Predicted effects of nanobody mutations on binding to a thioredoxin domain-containing protein from Acidobacteriota bacterium

The binder covered a mostly nonpolar patch of the target, centred on a tryptophan and a neighbouring isoleucine–proline loop and bordered by charged residues. The target was a thioredoxin domain-containing protein (possibly one domain of it), and the binder was a nanobody. Structures and outcomes alike were computed; no binding measurement supports them. Numbering is sequential along each chain.

Target sequence: MRTFALFAAFCLSAGSSAAAKLVEIREPARIVDAFAPAASLRVVNVWATWCVPCVEEMSDLRAIGDIFGTQVSIVGVSLDDMIPADRAATRQKVAAFLDQKRISYSNLYYSGKSDALADALRFNGEIPITIIYDRRGRELWRRQGKIDRQKTIAEIKKLLRRNP

Starting nanobody sequence: QVQLVESGGGLVQAGGSLRLSCAASGRNVEIFVMGWFRQAPGKEREFVAVVYVHLDDTDYAHSVKGRFTISRDNAKNTVYLQMNSLKPEDTAVYYCAVLAKPPGGKPQIYWGQGTQVTVSS

Backbone model:
């Protein structure tokens, strides 16, 4: 008999993630600066909070990042600057959204011209789009539209074998 | 092609109300975000209010929060701005802005021609 002392575990907030600082870029050429230099594969995902299939696939991208660790560097490129609203408030909203979704891979807030991004990545401006490059910037694979988790994992495993 | 038709501007006395409307037209257009900006003479265009269609969420400029309400009608692709407790400093041309994608096109922002709102003291 007698009281169990409740030990209040002080949970350190480990939720301060890579998304706590959302770097703004105006030039598509700056995307390359966000990749981890040691990664064998570089993944670009173009997305926005207003894009339902983009949001739906985020857990799949997070899982892919977790599975492949340092071998694969994922960089999200947010098009939320297109929203007709206050830019600073929108950027903060995107950063909070990434934290809420527990996204740990790097993200960029793209404030340049949408045609310039479409030209640089050679797509038609429709999102989501996911593109995989080798470490030298050569395109290896792309998916227009929502990814499939298992098929994408299988493709990344194949690409890693070919690009050690 | 997306076309925007604004209406509801006019002259009103301070403390009065106006309701702006902006209808987005175009066959099979997907609307992502709808909003309002305003520009007073000699000033830069400023954000007023926005609705995020798929998130069912809204944001307002500090200067209008509590007085203005943005809403939309999905069936008509129309956004509204209800403006209450109007002040002379609300005098401006009000612009509708819509982030949308026409069929076979890409998401982009479209602007209305503007509607004048004048608040007299």
């Amino acid at each position: 008999m007698r009281t169990f002392a409740l030990f209040a575990a002080f949970c350190l907030s480990a939720g301060s993630s890579a998304a706590a600082k959302l770097v703004e870029i105006r030039e598509p050429a700056r995307i390359v600066d966000a990749f981890a230099p040691a990664a064998s594969l570089r993944v670009v995902n173009v997305w926005a909070t207003w894009c339902v299939p983009c949001v739906e696939e985020m857990s799949d991208l997070r899982a892919i990042g977790d599975i492949f660790g340092t071998q694969v560097s994922i960089v999200g490129v947010s098009l939320d600057d297109m929203i007709p609203a206050d830019r600073a408030a929108t950027r903060q909203k995107v950063a909070a959204f990434l934290d809420q979704k527990r996204i740990s891979y790097s993200n960029l807030y793209y404030s340049g011209k949408s045609d310039a991004l479409a030209d640089a990545l050679r797509f038609n401006g429709e999102i989501p789009i996911t593109i995989i490059y080798d470490r030298r910037g050569r395109e290896l694979w792309r998916r227009q539209g929502k990814i499939d988790r298992q098929k994408t994992i299988a493709e990344i495993k194949k690409l890693l074998r070919r690009n050690p | 092609q997306v076309q925007l038709v604004e209406s509801g501007g006019g002259l009103v006395q301070a403390g009065g109300s106006l309701r702006l409307s902006c209808a987005a037209s175009g066959r099979n257009v997907e609307i992502f975000v709808m909003g309002w900006f305003r520009q007073a003479p000699g000033k830069e265009r400023e954000f007023v209010a926005v609705v995020y269609v798929h998130l069912d969420d809204t944001d307002y400029a500090h200067s209008v929060k509590g007085r203005f309400t943005i809403s939309r009608d999905n069936a008509k692709n129309t956004v509204y701005l209800q403006m209450n407790s109007l002040k002379p400093e609300d005098t401006a041309v009000y612009y509708c802005a819509v982030l949308a994608k026409p069929p076979g096109g890409k998401p982009q922002i479209y602007w209305g021609q503007g509607t004048q709102v004048t608040v007299s003291s």

On the target, the nonpolar patch comprised W50, M82, I83 and P84. K93 lay to one side, and D115, G125 and E126 to another. In the starting binder, F32 and V33 of CDR1 packed on W50, and V33 also reached I83 and P84. In CDR2, Y52 lay against I83 and K93, while D57 and D59 formed salt bridges with K93. In CDR3, L99, P107 and I109 covered the nonpolar patch, K101 paired with E126, and K106 paired with D115 and packed on G125. The framework residues F37 and F47 covered P84, A85 and D86. This binder served as the first reference; each variant was compared with the current reference and replaced it only if predicted to be better.

The first variant combined two CDR3 mutations, G to E at position 105 and K to Y at position 106. Its computed entry read: impaired binder. In the reference, G105 only grazed the target's E126, while K106 held D115 and G125. The model gave no reliable placement for either new side chain. A glutamate near E126 probably adds charge repulsion, but the two mutations were not separated.

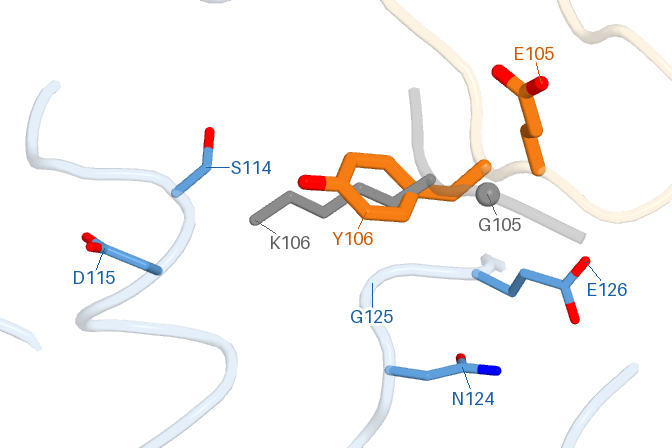
G105E and K106Y, with target residues S114, D115, N124, G125 and E126; the old side chains are gray, the new ones orange and the target blue. In every panel, a dashed line is a polar contact in that particular model; the description keeps to bonds found in a majority of the models.

Relative to the reference, K to N at position 106 was predicted to weaken the association with the target by a large margin. The lysine had paired with D115 and packed on G125; the asparagine had no reliably modelled position. Asparagine is neutral and cannot replace the salt bridge, which may have contributed, but the contacts do not account for the size of the drop.

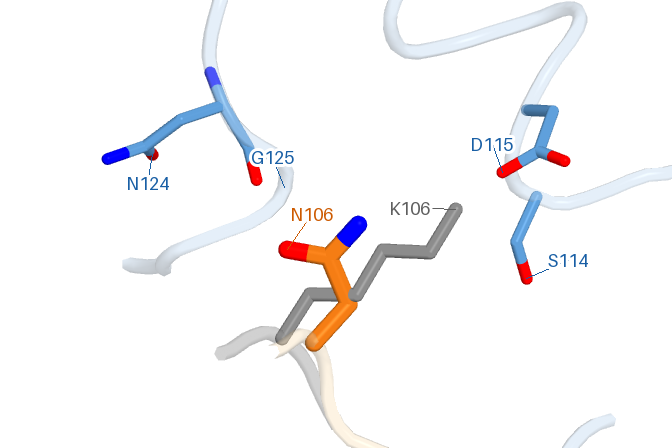
K106N, with target residues S114, D115, N124 and G125.

Against the target, the variant with V to Y at position 33 was predicted to perform far worse than the reference. V33, in CDR1, had packed on W50, I83 and P84. The tyrosine could not be placed with confidence. It is much larger than valine and carries a polar hydroxyl, so it was probably a poor fit for a site that had held a small, nonpolar side chain.

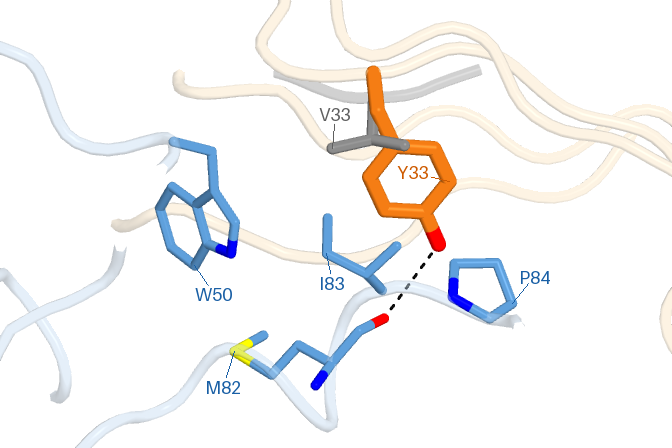
V33Y, with target residues W50, M82, I83 and P84.

The next variant carried K to H at position 101 in CDR3, and its computed entry read: equivalent binder, or nearly so. The lysine's salt bridge with E126 gave way to packing of the histidine on the same residue. Elsewhere, P107 gained contact with M82, while Y52 lost I83 and L99 lost M82. Histidine is still polar, which probably helped it to remain beside an acidic residue.

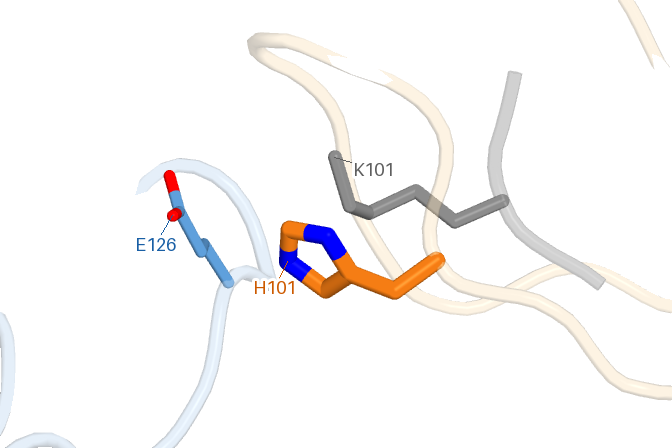
K101H, with target residue E126.

Relative to the reference, K to P at position 106 was predicted to leave the association with the target about the same. Proline gave up the salt bridge with D115 but still packed on G125. The salt bridge therefore did not seem indispensable, and its loss alone could not explain the large drop predicted for asparagine at this position.

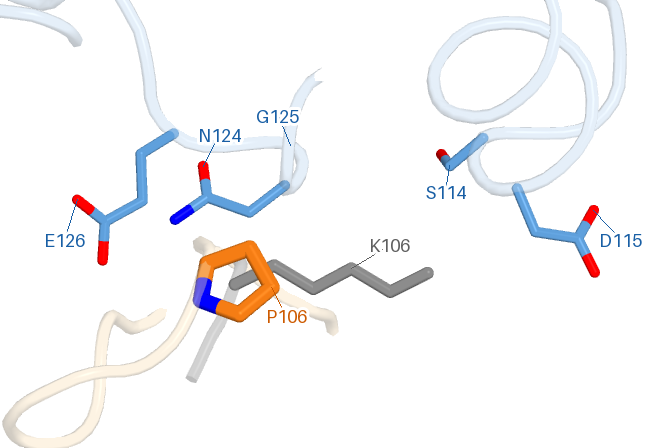
K106P, with target residues S114, D115, N124, G125 and E126.

Against the target, the variant pairing G to S at position 105 with K to T at position 106 was predicted to perform far worse than the reference. The reference glycine made only slight contact with E126, and the lysine held D115 and G125. Neither replacement was placed reliably. Threonine cannot form the salt bridge, but neither could the tolerated proline, so the cause remained open, as did the share of each mutation.

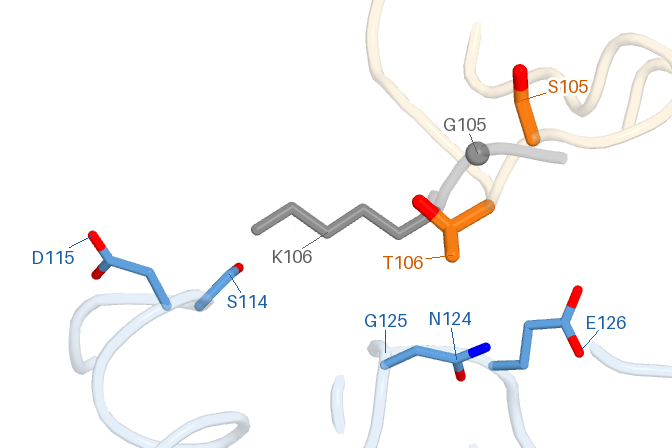
G105S and K106T, with target residues S114, D115, N124, G125 and E126.

For the variant with F to P at position 32 in CDR1, the computed entry read: improved binder. It became the reference. Both the phenylalanine and the proline packed on W50. With proline, L55 gained contact with F97, whereas Y52 lost I83 and L99 lost M82. Proline is compact and nonpolar, so it could plausibly cover the tryptophan with less bulk.

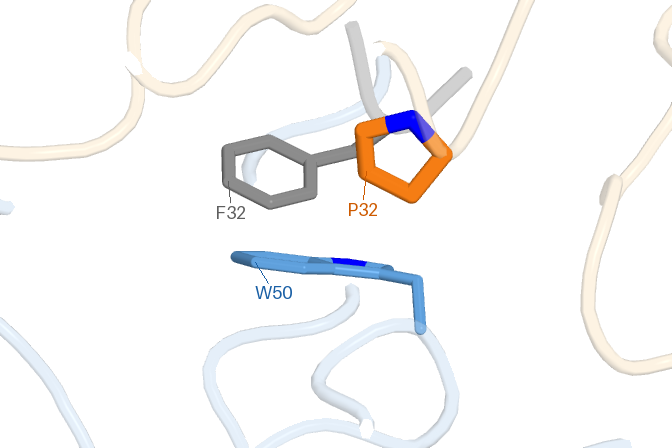
F32P, with target residue W50.

Relative to the new reference, G to P at position 105 together with P to I at position 107 was predicted to weaken the association with the target greatly. G105 had only grazed E126, while P107 had packed on W50 and M82. The model placed neither replacement with confidence. Isoleucine is nonpolar, so lost greasiness was not an obvious cause; exchanging flexible glycine for rigid proline may have disturbed the loop, but the mutations were not tested apart.

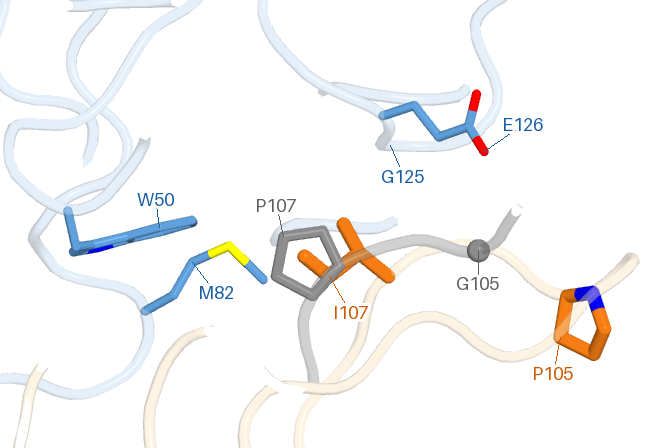
G105P and P107I, with target residues W50, M82, G125 and E126.

Against the target, the variant with G to T at position 104 and Q to K at position 108, both in CDR3, was predicted to perform better than the reference, and it took over that role. T104, like the glycine before it, touched E126 only lightly. K108 made slight contact with M82, where Q108 had made no steady contact. The clearest gain was next door: the backbone of G105 now hydrogen-bonded to E126. That bond may have helped, though neither mutation could be given the credit.

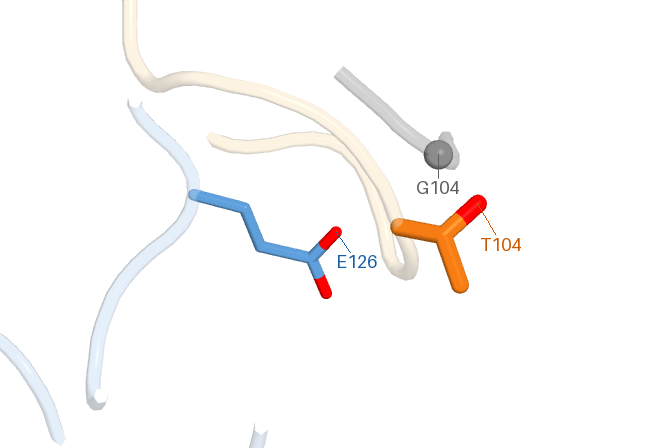
G104T, with target residue E126.

The variant with L to F at position 99 in CDR3 had this computed entry: strongly impaired binder. The phenylalanine kept the leucine's contacts with W50 and M82 and added P84, while D59 gained packing on K93. The contacts thus gave no direct reason for the fall. The larger aromatic ring may have been too bulky for the site.

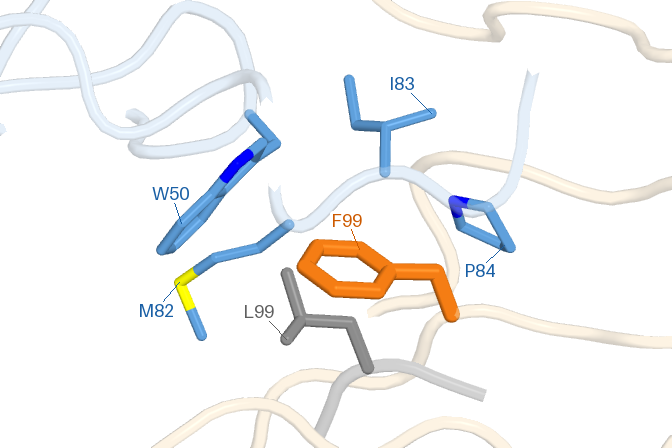
L99F, with target residues W50, M82, I83 and P84.

Relative to the reference, Y to E at position 52 in CDR2 was predicted to weaken the association with the target by a large margin. Tyrosine had packed on K93. Glutamate instead hydrogen-bonded to T49 and packed on W50, but it also lay close to D80, which has the same charge. F47 lost D86, and W111 lost P84. Repulsion from D80 and the loss of a large aromatic side chain probably outweighed the new contacts.

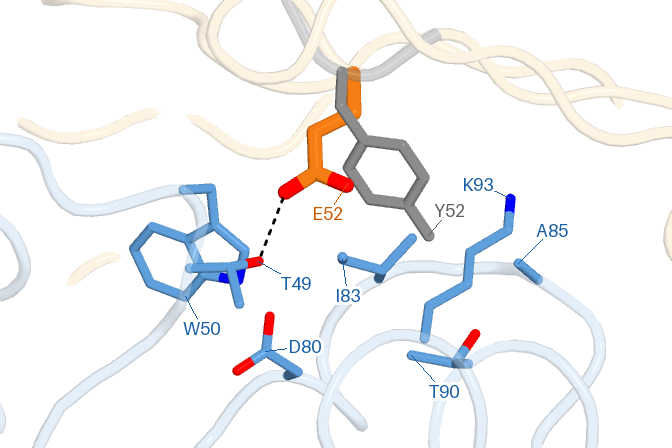
Y52E, with target residues T49, W50, D80, I83, A85, T90 and K93.

Against the target, the variant with I to L at position 109 in CDR3 was predicted to perform better than the reference, and it was carried forward. Isoleucine had packed on I83; leucine packed on both I83 and P84. The two side chains are equally greasy and similar in size, so the gain probably came from leucine's different shape and its wider nonpolar contact.

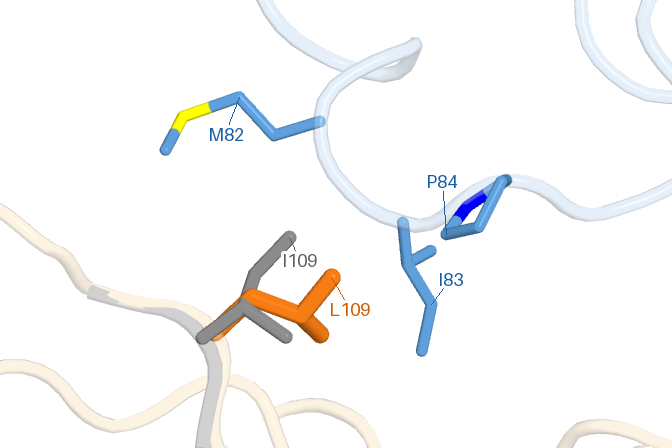
I109L, with target residues M82, I83 and P84.

For the variant with K to F at position 101, the computed entry read: strongly impaired binder. In the current reference, K101 made only slight contact with I127. The phenylalanine packed on C51, and Y52 gained a hydrogen bond to T90, but the bond from the backbone of G105 to E126 disappeared. A nonpolar ring probably suited this partly acidic surroundings less well than a polar side chain.

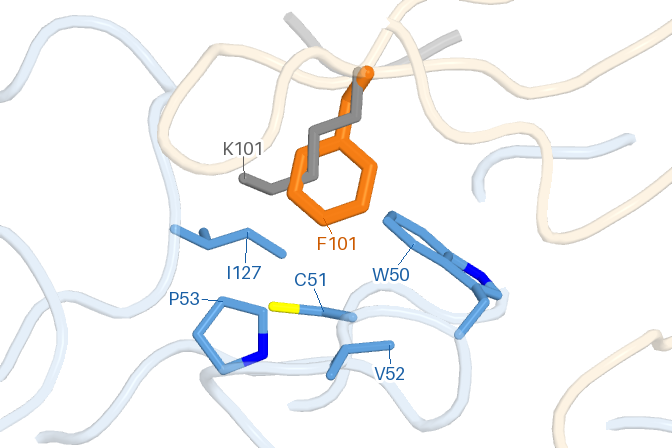
K101F, with target residues W50, C51, V52, P53 and I127.

Relative to the reference, T to G at position 104 together with K to R at position 106 was predicted to weaken the association with the target greatly. G104 still made only slight contacts, with N124 and E126. R106 kept the salt bridge with D115 and the packing on G125, and added a hydrogen bond to the backbone of N124. Y52 gained W50, but F47 lost D86, L99 lost M82, and G105 lost its backbone bond to E126. Charge at position 106 was preserved, so its loss could not be the cause; those scattered losses may have mattered, and the two mutations were not separated.

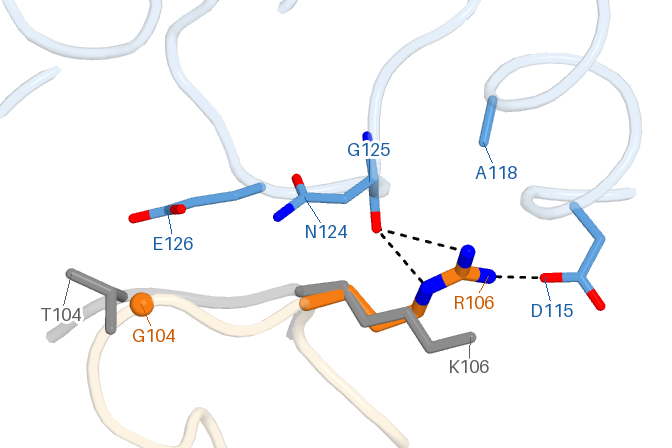
T104G and K106R, with target residues D115, A118, N124, G125 and E126.

Against the target, the variant combining D to Q at position 59 in CDR2 with P to H at position 107 in CDR3 was predicted to perform better than the reference, which it replaced. D59 had made only slight contact with A89; Q59 formed a hydrogen bond to T90. H107 kept the proline's packing on W50 but lost M82. Y52 also gained W50, and K101 regained its salt bridge with E126. The added polar contacts offered a plausible reason, without showing which mutation mattered more.

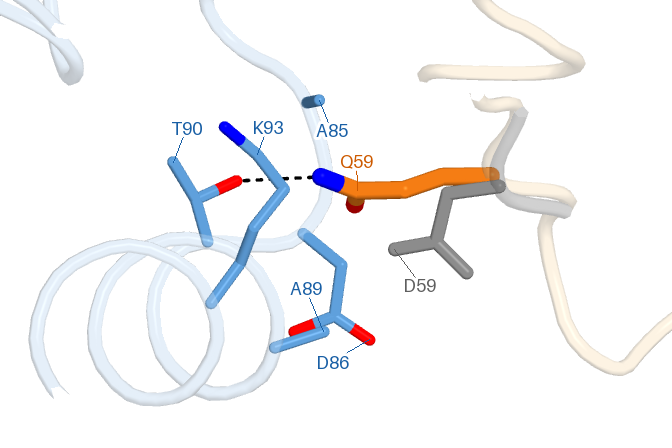
D59Q, with target residues A85, D86, A89, T90 and K93.

The variant with H to L at position 107 had this computed entry: strongly impaired binder. Leucine still packed on W50 and even added M82. However, the backbone bond from G105 to E126 was lost, as was the packing of K106 on G125. The contacts at position 107 itself did not explain the drop; the losses in the neighbouring loop may have contributed.

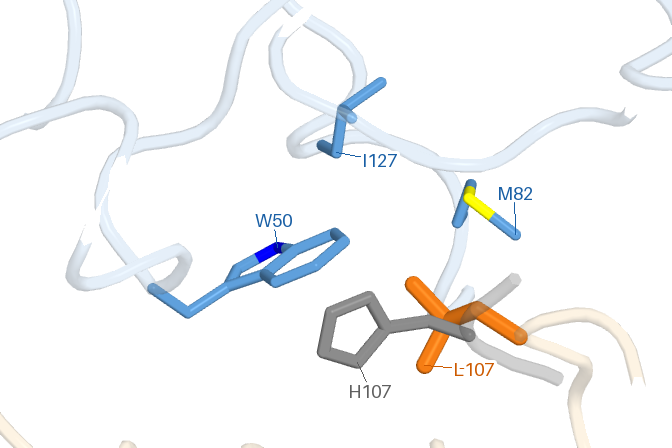
H107L, with target residues W50, M82 and I127.

The best design was therefore the D59Q and P107H variant, which also carried F32P, G104T, Q108K and I109L. It was predicted to be a far better binder than the starting nanobody.

Final nanobody sequence: QVQLVESGGGLVQAGGSLRLSCAASGRNVEIPVMGWFRQAPGKEREFVAVVYVHLDDTQYAHSVKGRFTISRDNAKNTVYLQMNSLKPEDTAVYYCAVLAKPPTGKHKLYWGQGTQVTVSS

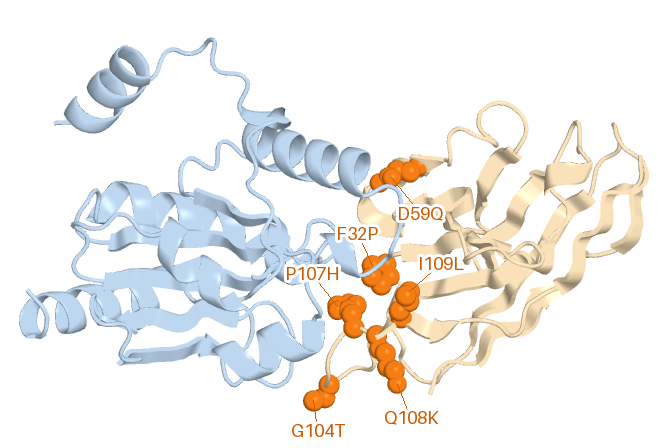
The whole final complex, with the target in pale blue, the binder in pale orange and the side chains that differ from the start as orange spheres.

Taken together, the predictions favor a binder that covers W50, M82, I83 and P84 with nonpolar side chains of suitable size. They favor proline at position 32, the original small valine at 33, leucine rather than phenylalanine at 99, and leucine at 109. At position 52 they favor tyrosine, which reaches W50 and K93, over glutamate, which sits near D80. At the acidic edge, position 101 favors a polar side chain: lysine and histidine scored alike, whereas phenylalanine was much poorer. Position 106 is less simple. Lysine can pair with D115, yet proline was tolerated, asparagine was not, and arginine failed alongside a second mutation; charge alone is no sufficient guide. Glycine at 105 is best left alone, since every variant that changed it fell, although always with another mutation. Histidine at 107 is favored over leucine, while the benefits of threonine at 104, lysine at 108 and glutamine at 59 remain tied to the mutations that accompanied them. Above all, the predictions warn against judging a mutation by its own contacts: several variants kept or added contacts and still fell sharply.